Designing a nanobody against a Bacilli transcriptional regulator

The target is a transcriptional regulator from Bacilli, possibly a single domain of it: MIIADGYAYEVIENVREGFQEDAFIARYSDILTKYDYIVGDWGYGQLRLKGFFDDKNQKSTFDTKISTIQDYLYEYCNFGCAYFIVHKTGRAPEQKKEPIIAQQTEAEEPVETVE

The starting nanobody, numbered sequentially along its chain: DVQLVESGGGLVQAGGSLRVSCAASGRTGRVKTMGWFRQAPGKEREFVAAIRLSGGSTYYADSVKGRFTISRDSAKNTVYLQMNSLKPEDTAVYYCAASFLSLLIPPSNEGLYYYWGQGTQVTVSS

Structure prediction before any mutation:
């Protein structure tokens, strides 16, 4: 489960190890919260995120329907680049470890420090 | 391009069995998932079953679990749907669908399938 901006996501496609959680979080923007799916691709060397709606979602337009995702991947990487797709599953659980207080560097410490 | 051709539809009495098949041809090398959807008159198209071509993982709608089995011929891009214990409510046009995506979660959203067959009619009489 991946959490971004209060929403939970699950990885439904991960090609050539394209999904990197830290890169996804770094590129995530609150304008993406409205979409049902987010595709991430490395076709131009930097992670790009694009949102898509379920085809039946009334907010969808001809270029944001999920049924067009395969045309997008063909255009931007000919299925030859690293990419991933995540699906929004709902609101994230309210609870998270409250150790993340004010922005103290607590956010990235756990991996580099021995506890 | 990928072409999907369904076959094996027909009329069967309730409680009977039927097997439909779907042959994929053309540039099938990128197809990673194949599945079946169905549409009864006046209803929206609904997911029935899917199989990932690598590894063979299968998924079923709750309404058909235990009665239907999806399988594939490992030597070719052909999938089968064995339908047992058929009921009148199984009456529908059955569509084969294919995707470039492996679909790591239950692959029930029809928008994730890029190619579609013309459908084959299955009619279950009482």
């Amino acid at each position: 489960m991946i959490i971004a901006d209060g929403y939970a996501y699950e990885v439904i496609e991960n090609v050539r190890e394209g999904f990197q959680e830290d890169a996804f979080i770094a590129r995530y923007s609150d304008i993406l919260t409205k979409y049902d799916y987010i595709v991430g691709d490395w076709g131009y060397g930097q992670l790009r995120l694009k949102g898509f709606f379920d085809d039946k979602n009334q907010k969808s337009t001809f270029d944001t329907k999920i049924s067009t995702i395969q045309d997008y991947l063909y255009e931007y990487c000919n299925f030859g680049c690293a990419y991933f797709i995540v699906h929004k599953t709902g609101r994230a659980p309210e609870q998270k470890k409250e150790p993340i207080i004010a922005q103290q560097t607590e956010a990235e410490e756990p991996v580099e420090t021995v506890e | 391009d990928v072409q999907l051709v369904e076959s094996g539809g027909g009329l069967v009495q309730a409680g009977g069995s039927l097997r439909v098949s779907c042959a994929a041809s053309g540039r099938t090398g990128r197809v990673k998932t194949m599945g079946w959807f169905r549409q009864a008159p006046g209803k929206e198209r609904e997911f029935v079953a899917a199989i990932r071509l690598s590894g063979g993982s299968t998924y079923y709608a709750d309404s058909v679990k235990g009665r239907f089995t999806i399988s594939r011929d490992s030597a070719k891009n052909t999938v089968y749907l064995q339908m047992n214990s058929l009921k009148p409510e199984d009456t529908a046009v059955y569509y084969c669908a294919a995707s470039f995506l492996s679909l790591l979660i239950p692959p029930s959203n029809e928008g994730l399938y890029y190619y579609w067959g013309q459908g084959t009619q299955v009619t279950v009489s009482s």

All structures and binding effects described here are inferred by computation, not observed in experiments.

Round 1. Should we expect S102Y+Y114R, both in the binder's CDR3 loop, to boost binding? Prediction: yes, a boost is likely. Tyr102 keeps serine's backbone hydrogen bond to the target's Glu13 and adds packing against Glu13 and Val15. Arg114 trades tyrosine's packing and hydrogen bonding for a salt bridge to the target's Asp71. Added burial and charge pairing could both help. This variant becomes the reference, the best design so far and the base for further substitutions.

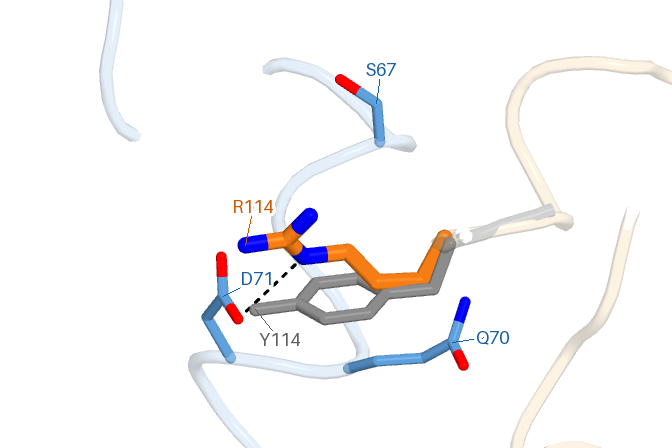
Y114R near the target's Ser67, Gln70 and Asp71, with the old side chain gray, the new one orange and target residues blue. The close-ups each come from a single predicted structure, whose polar contacts are dashed; a bond that most other predictions lack is treated as absent in the text.

Round 2. Is F100L+L103R+I105K a gain or a loss for binding? Prediction: seemingly a large loss. In the reference, these CDR3 residues contact the target's Gln70 and Phe79, Glu13, and Glu10, respectively. The variant has no reliable placement, so although its new positive charges might seem to suit the glutamates, we cannot tell what they do.

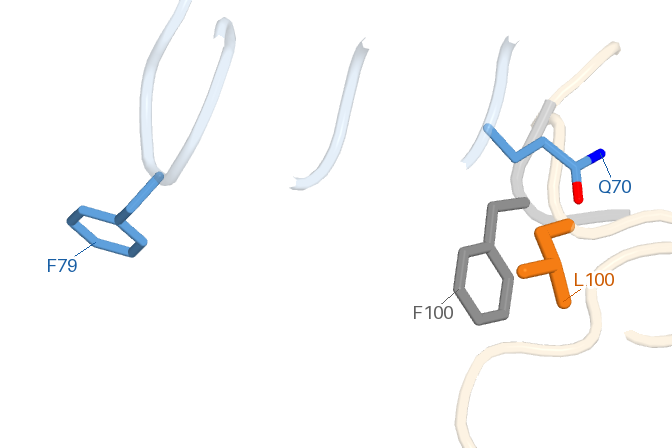
F100L beside the target's Gln70 and Phe79.

Round 3. Would F100Y+Y102F tighten or loosen the grip on the target? Prediction: loosen it. Tyr100 reproduces phenylalanine's contacts with the target's Gln70 and Phe79, so its hydroxyl adds no evident partner. Phe102 stays against the target's Glu13 but loses Val15, which may account for some of the decline.

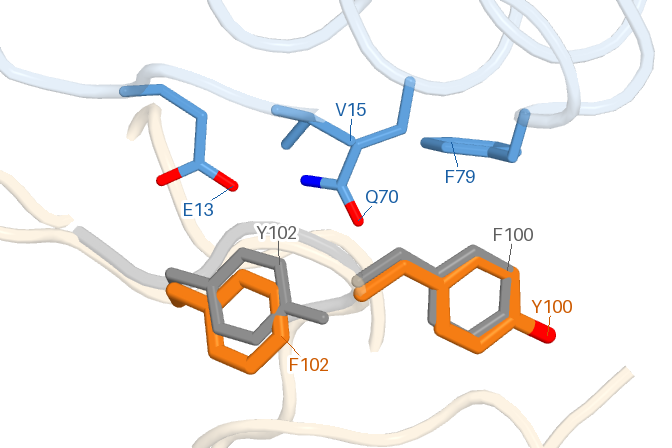
F100Y+Y102F with the target's Glu13, Val15, Gln70 and Phe79.

Round 4. Should S99D+Y102H be considered a downgrade from the reference? Prediction: yes, a steep one. The binder's Ser99 only grazed the target's Gln70, whereas Tyr102 lay against Glu13 and Val15. No dependable complex emerges. A smaller ring at 102 or an extra negative charge near an acidic surface could be responsible.

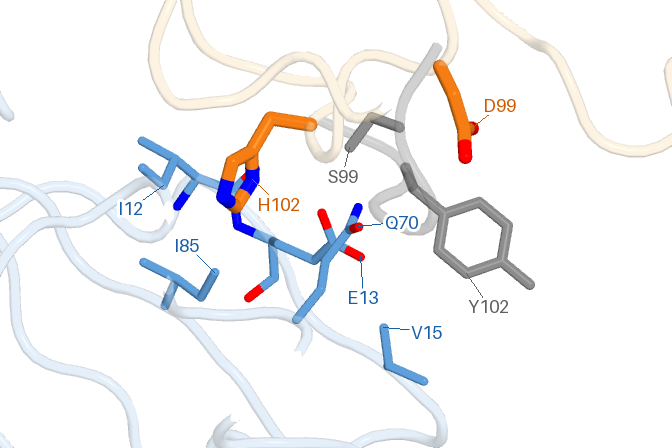
S99D+Y102H with the target's Ile12, Glu13, Val15, Gln70 and Ile85.

Round 5. Can we expect F100Y+L101R+G111I to improve binding? Prediction: no, expect a sharp decline. The binder's Leu101 nestled against the target's Glu13, Gln70 and Ile85, and Gly111 brushed Ile66 and Ser67. The new binding position is uncertain. Burying arginine's charge or crowding the glycine site might be costly, and the second tyrosine trial at 100 is again not isolated.

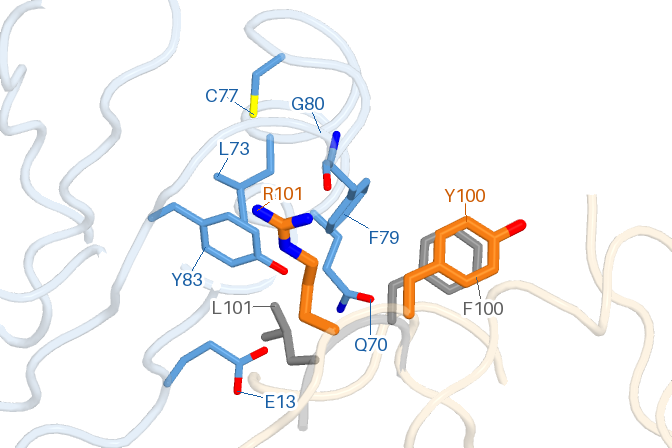
L101R+F100Y laid onto the reference's pose, with target residues including Glu13, Gln70, Leu73 and Phe79.

Round 6. Does L101N+L103S+E110I amount to a gain or a loss? Prediction: apparently a heavy loss. Two CDR3 leucines become small and polar, and Glu110, which scarcely reached the target's Lys56, becomes hydrophobic. The variant cannot be placed with confidence. Leu103 bonded to the target's Glu13 through its backbone, so the loss of Leu101's nonpolar packing is the more obvious suspect, though unproven.

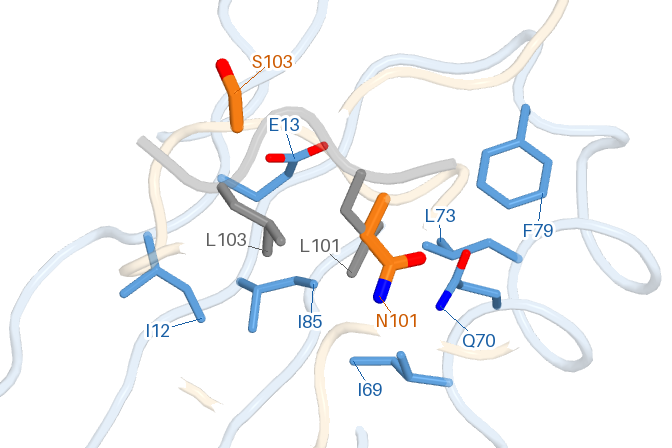
L101N+L103S laid onto the reference's pose, with target residues including Ile12, Glu13, Gln70 and Ile85.

Round 7. Would P106F+L112F+R114K strengthen or weaken the hold? Prediction: weaken it. Phe106 reaches the target's Ile12 and His87, where proline had no stable contact. Phe112 keeps leucine's contacts with the target's Ile12, Ile66 and Gln70 and adds Tyr37, while Lys114 preserves the Asp71 salt bridge. These contacts do not explain the decline; perhaps proline was holding CDR3 in shape.

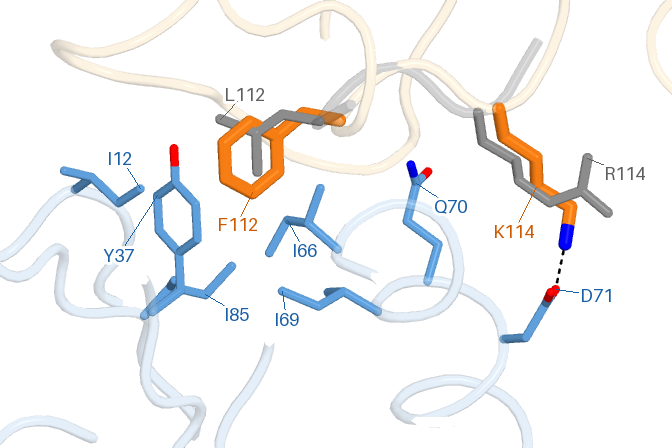
L112F+R114K with target residues including Ile12, Tyr37, Ile66, Gln70 and Asp71.

Round 8. Is F100I+N109D a step down from the reference? Prediction: yes, a long step down. Ile100 touches the target's Gln70 but loses both the backbone hydrogen bond to it and the packing on Phe79. Asn109 hydrogen-bonded to the target's Tyr37 and Asp54; Asp109 keeps the first bond but puts a negative charge beside Asp54. Repulsion and lost anchoring plausibly both hurt.

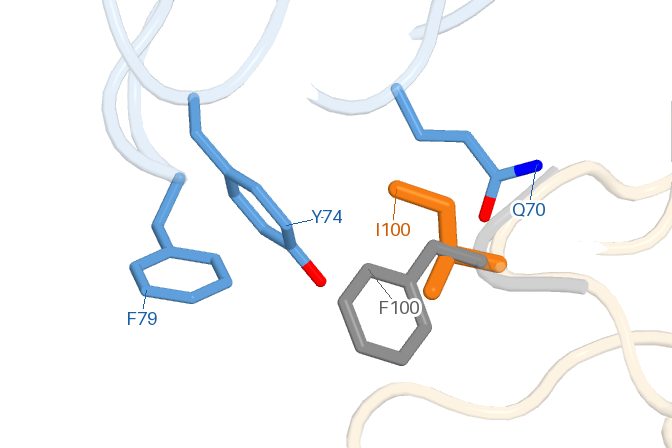
F100I near the target's Gln70, Tyr74 and Phe79.

Round 9. Is L104T+I105V likely to boost binding? Prediction: no, expect a decline. Thr104 keeps the backbone pairing with the target's Ile12 and adds a hydrogen bond there, but gives up leucine's packing along Ile12, Glu13 and Asn14. At binder position 105, contact shifts from Glu10 to Ile12. The extra bond probably cannot repay the lost coverage of this target strand.

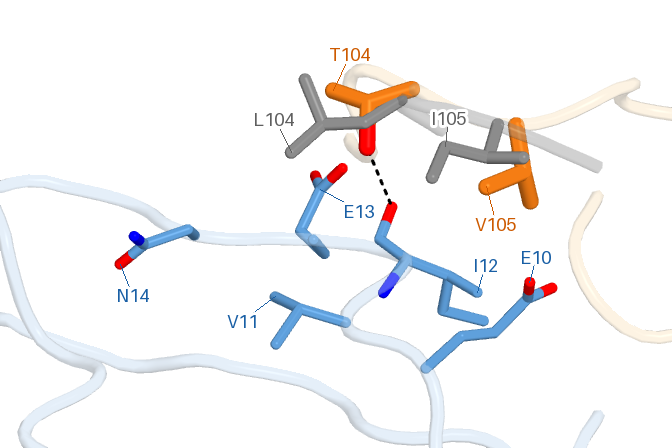
L104T+I105V along the target strand from Glu10 to Asn14.

Round 10. Would you call L104V+E110P a gain or a loss? Prediction: seemingly a major loss. Val104 still pairs with and packs against the target's Ile12, but no longer covers Glu13 or Asn14. Pro110 loses a faint contact with the target's Lys56 and may distort the loop. Both shorter residues at 104 cover less of the strand, suggesting that leucine's reach matters.

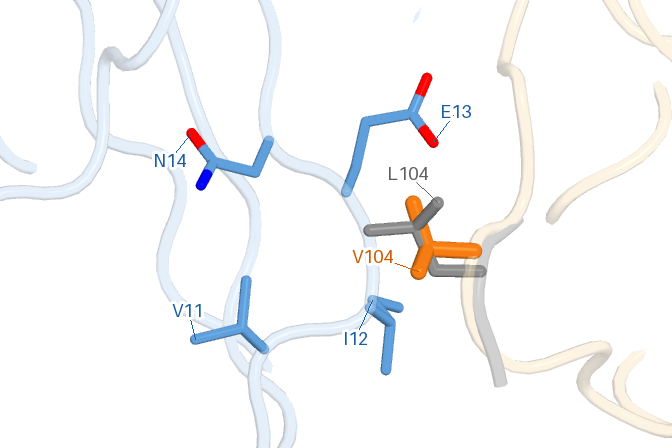
L104V beside the target's Val11, Ile12, Glu13 and Asn14.

Round 11. Would Y113L tighten or loosen the grip? Prediction: loosen it considerably. The binder's Tyr113 only skimmed the target's Gln70, and leucine makes no lasting contact. Elsewhere, the binder's Phe100 loses the target's Phe79 and its Arg30 loses a hydrogen bond to Asn78, although Leu104 gains Val11. The effect looks indirect, perhaps through loop shape.

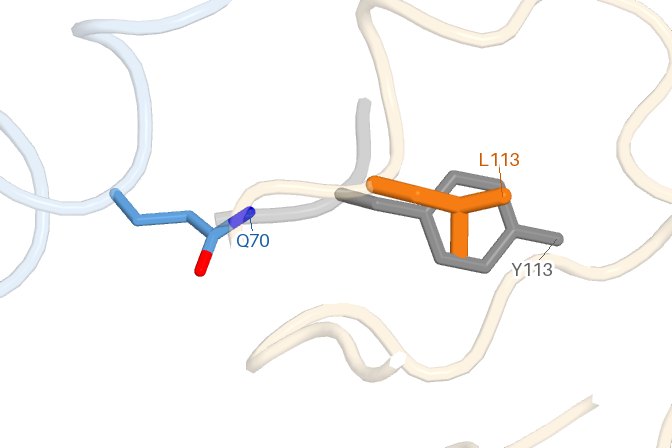
Y113L near the target's Gln70.

Round 12. Should R27E+L101H+N109G count as a downgrade? Prediction: yes, a severe one. Arg27, in CDR1, hardly met the target's Tyr74, but the other substitutions remove Leu101's packing and Asn109's two hydrogen bonds. No trustworthy arrangement is found. Arginine, asparagine and histidine at 101 have each accompanied this result, always alongside other changes.

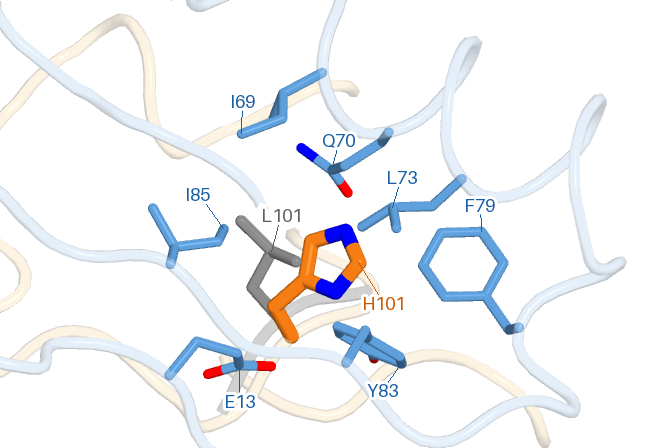
L101H laid onto the reference's pose, with target residues including Glu13, Gln70, Phe79 and Ile85.

Round 13. Should we expect R30G+G55D+F100L to enhance binding? Prediction: yes, a boost is likely. Gly30, in CDR1, gives up arginine's contacts with the target's Tyr74 and Asn78, and CDR2 position 55 stays clear of the target. Leu100 keeps the backbone bond to the target's Gln70 and the packing on Phe79, and now packs against Gln70 too. That fit may help, though credit cannot be assigned; leucine alone probably does not explain round 2. This variant becomes the reference.

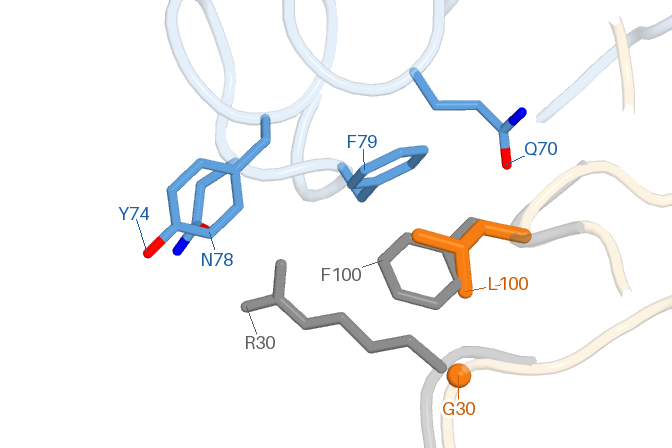
F100L+R30G with the target's Gln70, Tyr74, Asn78 and Phe79.

Round 14. Is L100H+N109L a gain or a loss? Prediction: seemingly a substantial loss. His100 retains leucine's contacts with the target's Gln70 and Phe79, though it is more polar. Leu109 rests against the target's Tyr37 but cannot hydrogen-bond to it or to Asp54. As in round 8, losing the Asp54 bond is a plausible cause.

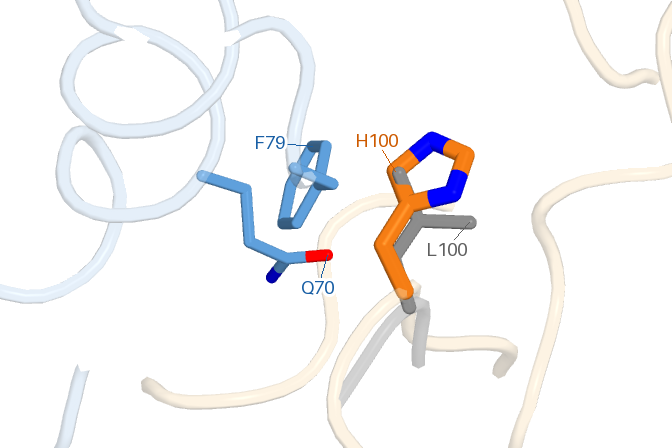
L100H beside the target's Gln70 and Phe79.

Round 15. Would I105S strengthen or weaken the hold? Prediction: strengthen it. The binder's Ile105 packed against the target's Glu10, whereas serine hydrogen-bonds to it. A small hydroxyl group likely suits this acidic neighbor better than a hydrocarbon does. Ser105 joins the reference.

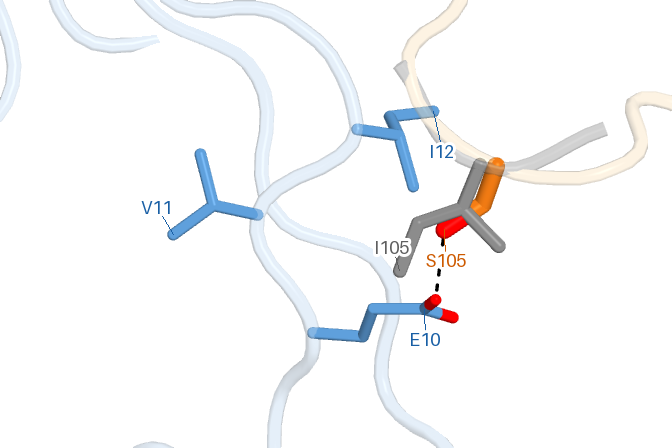
I105S beside the target's Glu10, Val11 and Ile12.

Round 16. Should Y113L be considered a downgrade from the current reference? Prediction: no, an upgrade. Tyrosine and leucine both just graze the target's Gln70, so contacts do not explain the gain. The opposite result in round 11 suggests a dependence on the intervening substitutions, perhaps at nearby binder position 100, or on variability in the modelling. Leu113 is kept.

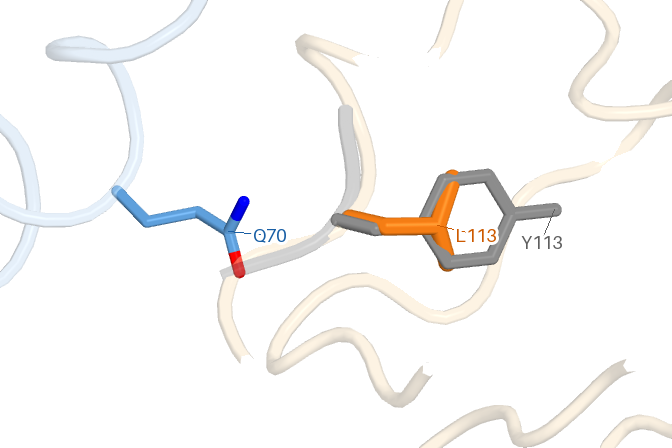
Y113L near the target's Gln70.

The best design overall carries R30G+G55D+F100L+S102Y+I105S+Y113L+Y114R. It is predicted to bind far better than the starting nanobody, with a confidently modelled interface: DVQLVESGGGLVQAGGSLRVSCAASGRTGGVKTMGWFRQAPGKEREFVAAIRLSDGSTYYADSVKGRFTISRDSAKNTVYLQMNSLKPEDTAVYYCAASLLYLLSPPSNEGLLRYWGQGTQVTVSS

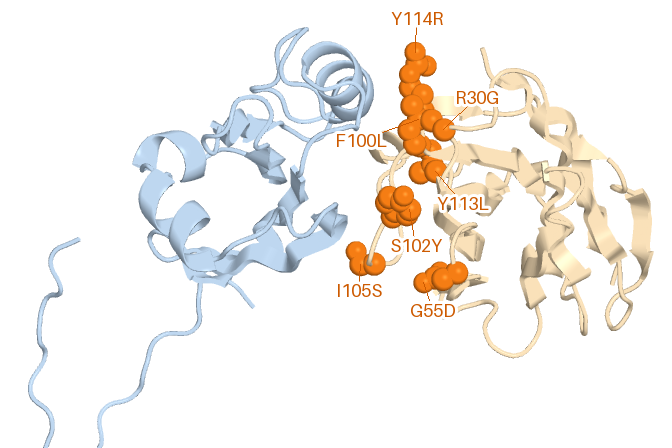
The whole final complex, with the target pale blue, the binder pale orange and side chains that differ from the start as orange spheres.

What does this target want? The predictions favor a CDR3 whose backbone, at positions 102 to 104, hydrogen-bonds to the target's Ile12 and Glu13, with Tyr102 covering Val15 and Leu104 reaching Asn14. They favor leucines at binder positions 100, 101 and 112, against the target's Phe79, Ile85 and Ile66 respectively, and gathered around Gln70, to which the binder's Ser99 also hydrogen-bonds.

The favored polar pairs are binder Asn109 with target Tyr37 and Asp54, binder Arg114 with target Asp71, and the binder's framework Glu44 with target Lys56. Serine is preferred at 105, although its Glu10 bond is not evident in the final model, and leucine at 113 only in the later background.

The predictions argue against polar or charged residues at 101, shorter side chains at 104, an acidic or nonpolar residue at 109, and bulk added merely to gain contacts. These cautions rest on combined substitutions, so each is an inference.